User: An exposed phenylalanine sits on a helix of my target, a BadM/Rrf2 family transcriptional regulator from Gammaproteobacteria.

Target: MKINTFTNLAFRALIYMALRKNHLVKTSEIADAYFVSFNHLKKVVSLLIDAGYITAMKGRGGGITLAKNAEEINLGDVFRLTVEDVALAECFASPTNKCVISPACRLKSILHNAADKFISELDQFTLHDLVKDREGALAMHLAIDFIEVE

Starting 65-residue minibinder: SEVKEFARAAVESGDEDDLFIALLLMNRAGISPNNNRFSDEQWDRIADADAGEMQEIIREILAAA

Predicted starting complex, target first:
Amino acid sequence: MKINTFTNLAFRALIYMALRKNHLVKTSEIADAYFVSFNHLKKVVSLLIDAGYITAMKGRGGGITLAKNAEEINLGDVFRLTVEDVALAECFASPTNKCVISPACRLKSILHNAADKFISELDQFTLHDLVKDREGALAMHLAIDFIEVE
Amino acid sequence: SEVKEFARAAVESGDEDDLFIALLLMNRAGISPNNNRFSDEQWDRIADADAGEMQEIIREILAAA
């Protein structure tokens, strides 16, 4: 299974903002830290704002920040929000899922169960679990000159 | 409004971060030609826009609103 670029970027953006909690962050800072396109981040930021994970504010020239505590941001929920694979999306929408291939009904059931177990593992972790006890190391790799632990 | 003032300042500066923040704030505030949230087509346009194009988009919205 391959985690797509959009989902990976969403996790990276959330990690960056968790490291910079209590600060307004520029979208360009995140783009620069991960060597990714500002334009790709615009779509990620828009989705995360719409879902209530981050918010934009105009104070001090404007920026984005987490809208929830990192402990409240479930990794499984972020994965479900950002998955673009139609087959995986159908698995996750299970009650209304339409099976169009009769010979593959057992395969669909097996893949559905495997996807559920993958998501169940992610459901056990939060954004805080990605950054706790690693803030200094993460900041160094992201070229954040300074981390303020509040 | 304070959002419109921020958006005008962002257009004047041409700063890419401020331009994007302005569009996010305008969307939340319902500052649009139809007084609605931005459509999917508008977001697709914004997602592909450079700073100059974002300046144009903001100018168009402010002129119509």

How do they meet?

Advisor: The binder's second helix runs from that phenylalanine, target F38, past V45 and I49 to a strand and glycine-rich loop. Its third helix meets target K42 and K43. Every structure and binding outcome here is computed, not measured. Mutations always belong to the binder, and the residues they contact to the target.

User: The first candidate combines E16K, I21N and A47F. E16 touches F38, I21 touches G62 and G63, and A47 touches K43. Is predicted binding tighter or looser?

Advisor: Tighter, so this becomes the working design. K16 stays against F38, N21 adds a hydrogen bond to M57's backbone, and F47 spreads over K42, K43 and S46, though binder F6 leaves K58. Either addition could help, but the credit is shared.

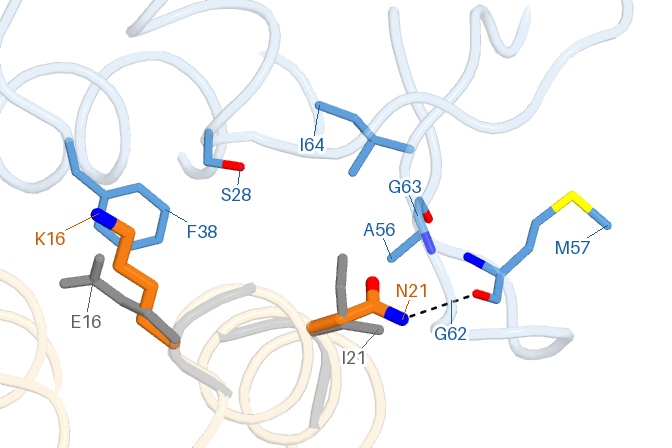
I21N and E16K near target F38, M57 and G63, with old side chains gray, new ones orange and target residues blue. Throughout, dashed lines are the polar contacts of just the one model drawn; a bond that most other predictions lack is treated as absent in the text.

User: Next are E2A and D17N. E2 forms a salt bridge with K58; D17 touches K26 and hydrogen-bonds to S28 and the T27 and S28 backbone. Against the working design, is this a tighter or looser binder in the model?

Advisor: Far looser, with no reliable pose. Both mutations remove a negative charge beside a target lysine, which may explain it.

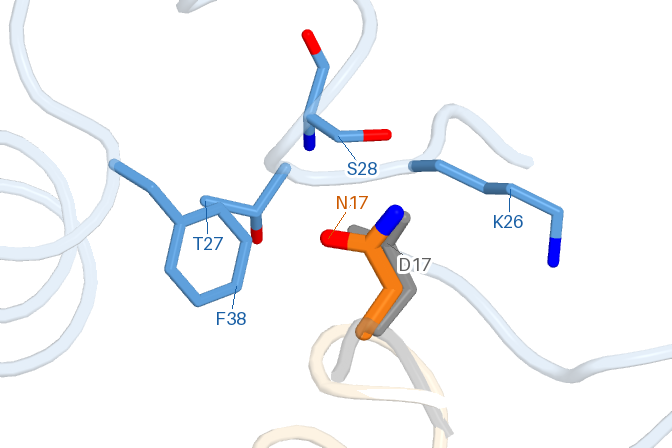
D17N overlaid on the earlier pose, near target K26, T27 and S28.

User: E2D shortens that partner of K58, and L24R replaces a leucine resting on I49 and A56. Is predicted affinity intact?

Advisor: No, it drops sharply, and the binder's placement is uncertain. Arginine probably suits that hydrophobic patch poorly, though the shorter acid could also matter.

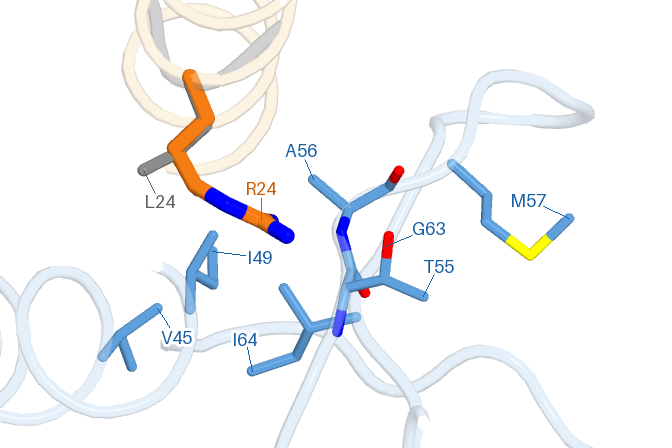
L24R overlaid on the earlier pose, near target V45, I49 and A56.

User: N21 bonds to M57's backbone and lies against G62 and G63. Is N21K alone predicted to be harmful or helpful?

Advisor: Very harmful, apparently: no convincing complex emerges. Isoleucine and asparagine both fit here, so lysine is probably too long, or its charge unwelcome.

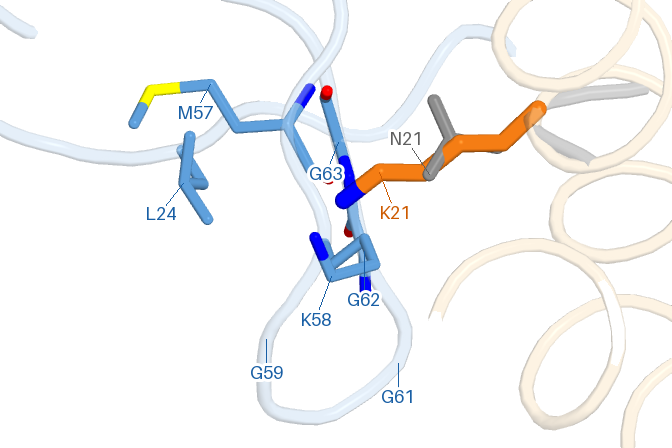
N21K overlaid on the earlier pose, near target M57, G62 and G63.

User: F47 covers K42, K43 and S46. Describe how F47D is expected to bind compared with the working design.

Advisor: Much more weakly. D47 touches K43 and hydrogen-bonds to S46 but loses K42. Despite small gains elsewhere, polar contact seems a poor substitute for a ring lying across the lysines' hydrocarbon stems.

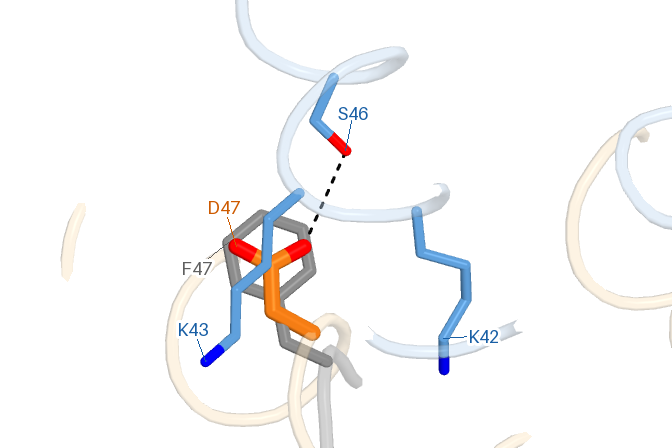
F47D beside target K42, K43 and S46.

User: Now F47D comes with I46Q, where I46 bonds to K42 through its backbone. Tighter or looser in the prediction?

Advisor: Far looser. Q46 keeps the backbone bond, and D47 forms a salt bridge with K43. Even that charge pairing apparently cannot replace the ring's coverage.

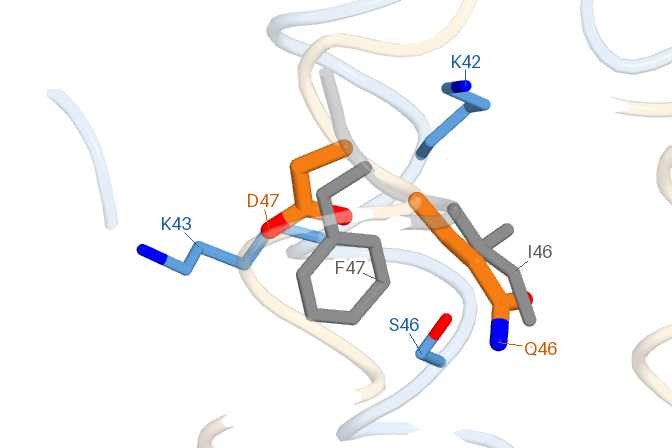
F47D and I46Q beside target K42, K43 and S46.

User: F6, in the first helix, rests on G61 and G62. Is the F6Y candidate modeled as a tighter or looser binder?

Advisor: Tighter, and it becomes the working design. Y6 touches K58 and G62 and hydrogen-bonds to G61's backbone. The hydroxyl probably exploits backbone that glycine leaves exposed.

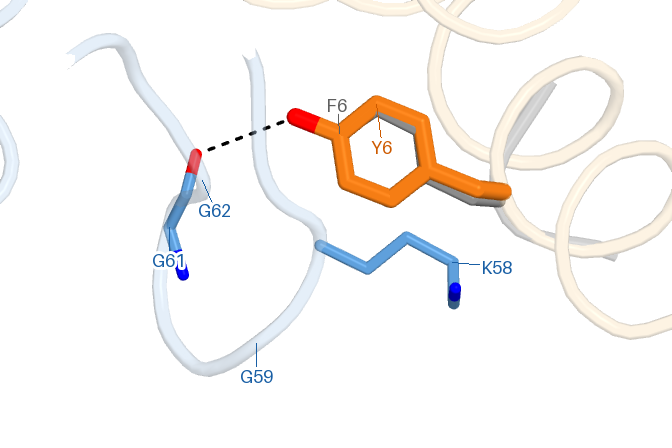
F6Y beside target K58, G61 and G62.

User: Consider E2I, V3I and D17F. E2 pairs with K58, V3 grazes it, and D17 bonds to T27 and S28. Does computed affinity hold up?

Advisor: No, it falls steeply, without a dependable pose. Hydrophobic side chains cannot supply the salt bridge or D17's hydrogen bonds, a plausible cause.

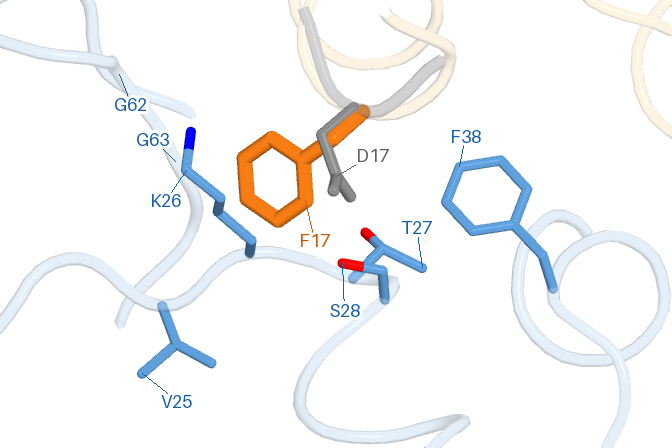
D17F overlaid on the earlier pose, near target K26, T27 and S28.

User: What about K16L, N21K and A49R? K16 touches F38, N21 meets M57 and G63, and A49's backbone bonds to K42. Harmful or helpful in the model?

Advisor: Strongly harmful, it seems, and the pose is unresolved. N21K does that alone, so this says little about the other two.

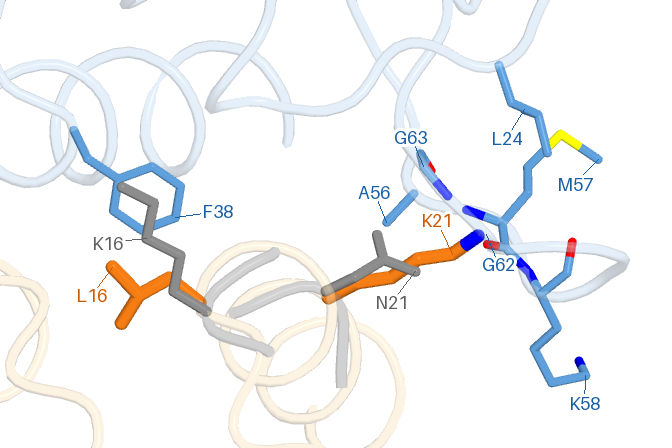
N21K and K16L overlaid on the earlier pose, near target F38, M57 and G63.

User: D18Q replaces the salt-bridge partner of K26, and A49G alters the loop residue bonded to K42. How is this candidate expected to bind?

Advisor: Far more weakly, with no trustworthy placement. Glutamine gives up the charge pair and glycine may loosen the loop; either could be responsible.

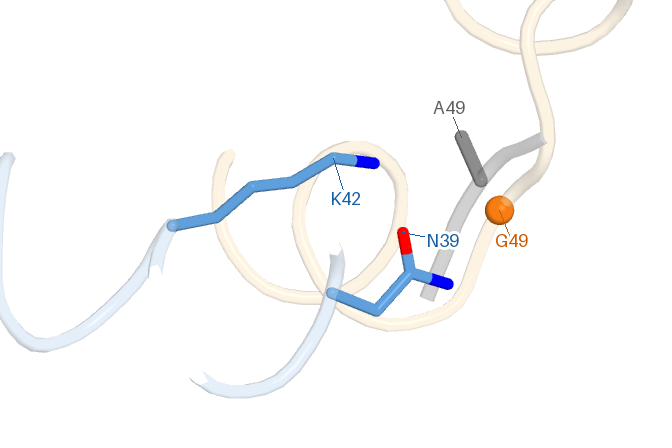
A49G overlaid on the earlier pose, near target N39 and K42.

User: L24 touches I49 and A56, while F47 spans K42, K43 and S46. Is predicted binding tighter or looser after L24F and F47L?

Advisor: Much looser. F24 reaches S46 and I49 but loses A56, L47 loses S46, and binder M54 leaves K42. Both replacements are hydrophobic, so shape probably matters too.

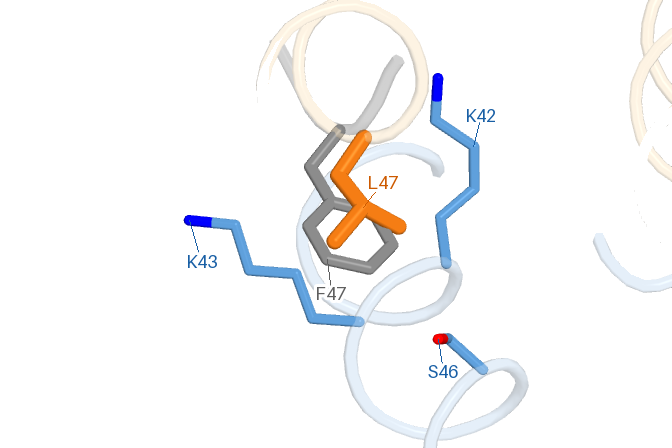
F47L beside target K42, K43 and S46.

User: R28 hydrogen-bonds to T55, and D48, in a loop, brushes N39. With R28A and D48P, does the model give a tighter or looser binder?

Advisor: Tighter, and both mutations join the working design. A28 makes no lasting contact, while P48's backbone hydrogen-bonds to N39. Proline may steady the loop, though its effect is not isolated.

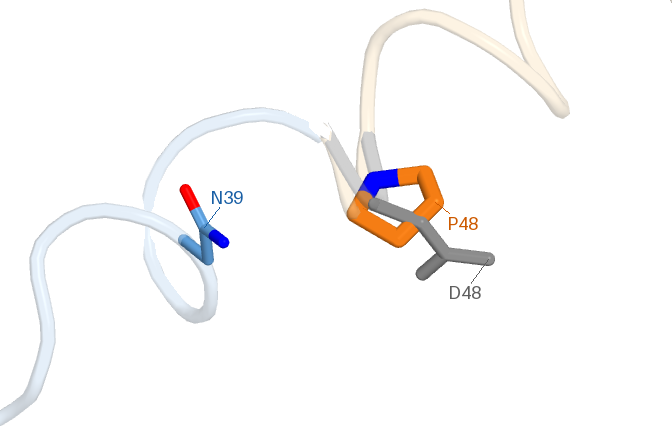
D48P beside target N39.

User: Take K16E, L24I and W43Y. K16 touches F38, L24 now meets V45, I49 and A56, and W43 skims S46. Is modeled affinity preserved?

Advisor: No, it drops. E16 and Y43 keep similar contacts, but I24 retains only I49; binder N21 also loses G63, and L25 loses M57. Isoleucine's branching near the backbone may fill the patch less well.

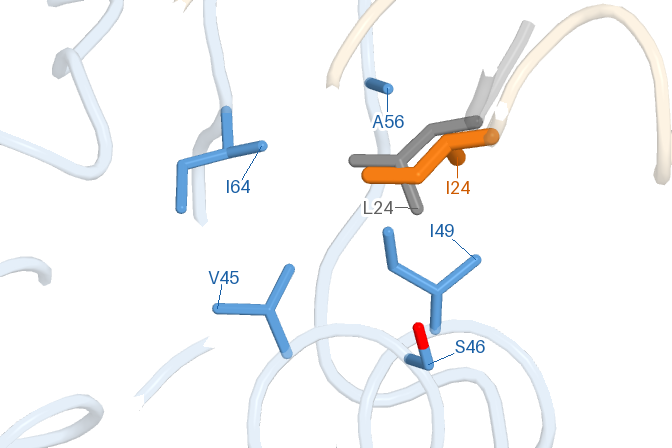
L24I beside target V45, I49 and A56.

User: D17 bonds to T27 and S28, L25 lies along A56, M57 and K58, and P48 bonds to N39. Are D17Y, L25E and P48Y together predicted to harm or help?

Advisor: They appear very harmful, leaving no credible pose. Bulk at D17's polar site, charge against the strand and a freer loop are all possible causes.

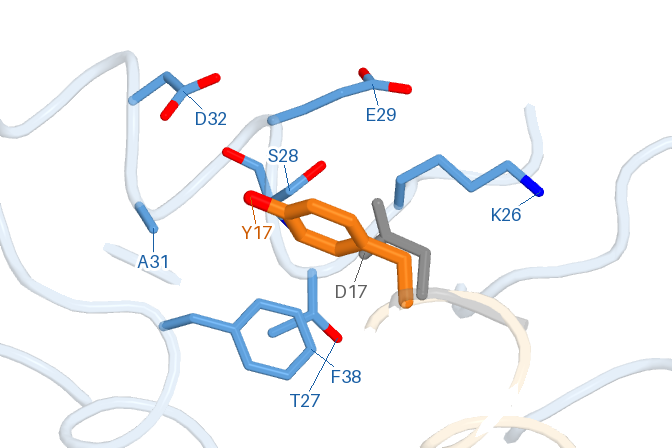
D17Y overlaid on the earlier pose, near target K26, T27 and S28.

User: A49 contacts K42 through its backbone. Describe the expected binding of A49E.

Advisor: Much weaker than the working design's. E49 instead touches F38 and N39 and hydrogen-bonds to their backbones. Meanwhile, binder D17 loses its T27 bond and F20 leaves V45, suggesting that the larger side chain shifts the binder.

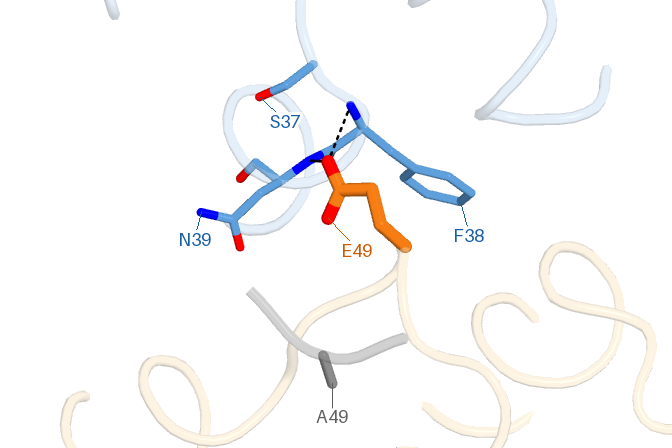
A49E near target F38 and N39, with the old binder overlaid on the new pose.

User: E2 touches K58, L24 covers V45, I49 and A56, and F47 spans K42, K43 and S46. Tighter or looser predicted binding after E2K, L24E and F47D?

Advisor: Far looser, with no settled pose. F47D is already costly alone; putting lysine beside K58 and an acid on the hydrophobic patch probably compounds it.

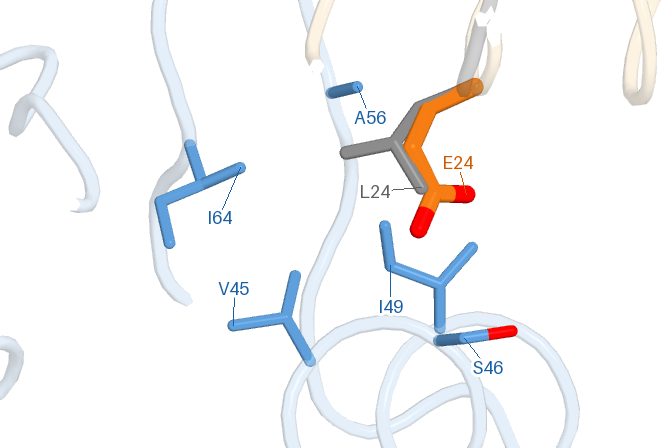
L24E overlaid on the earlier pose, near target V45, I49 and A56.

User: Which design comes out best?

Advisor: The one carrying F6Y, E16K, I21N, R28A, A47F and D48P. It is predicted to bind far better than the start, with a confidently modeled interface.

Final sequence: SEVKEYARAAVESGDKDDLFNALLLMNAAGISPNNNRFSDEQWDRIFPADAGEMQEIIREILAAA

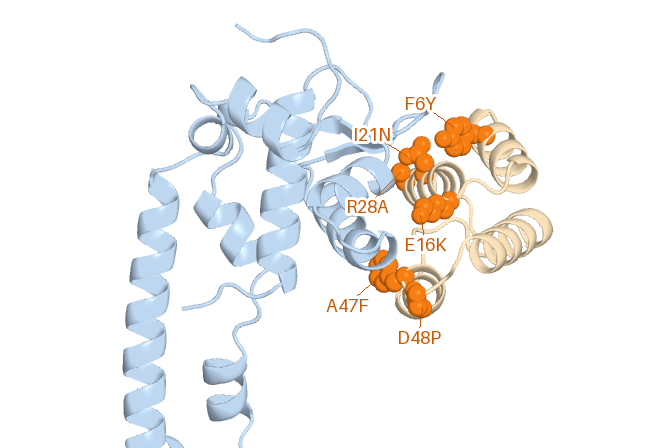
The final complex, target pale blue and binder pale orange, with side chains that differ from the start as orange spheres.

User: What does this target want from a binder?

Advisor: The predictions favor a hydrophobic center: binder F20 against target F38, K42 and V45, leucine at 24 on V45, I49 and A56, and L25 along the strand. They favor phenylalanine at 47 across K42, K43 and S46, compact asparagine at 21 bonding to M57's backbone, and tyrosine at 6 near K58, although its G61 bond is absent from the final model.

Around that center, they support acidic D17 and D18 by target K26 to S28, and P48 and a small A49 presenting backbone to N39 and K42. The clearest things to avoid are lysine at 21, aspartate at 47 and glutamate at 49, each predicted to weaken binding greatly on its own. Replacing L24 or the acids at 2, 17 and 18 also looks risky, though that evidence comes only from combined mutations.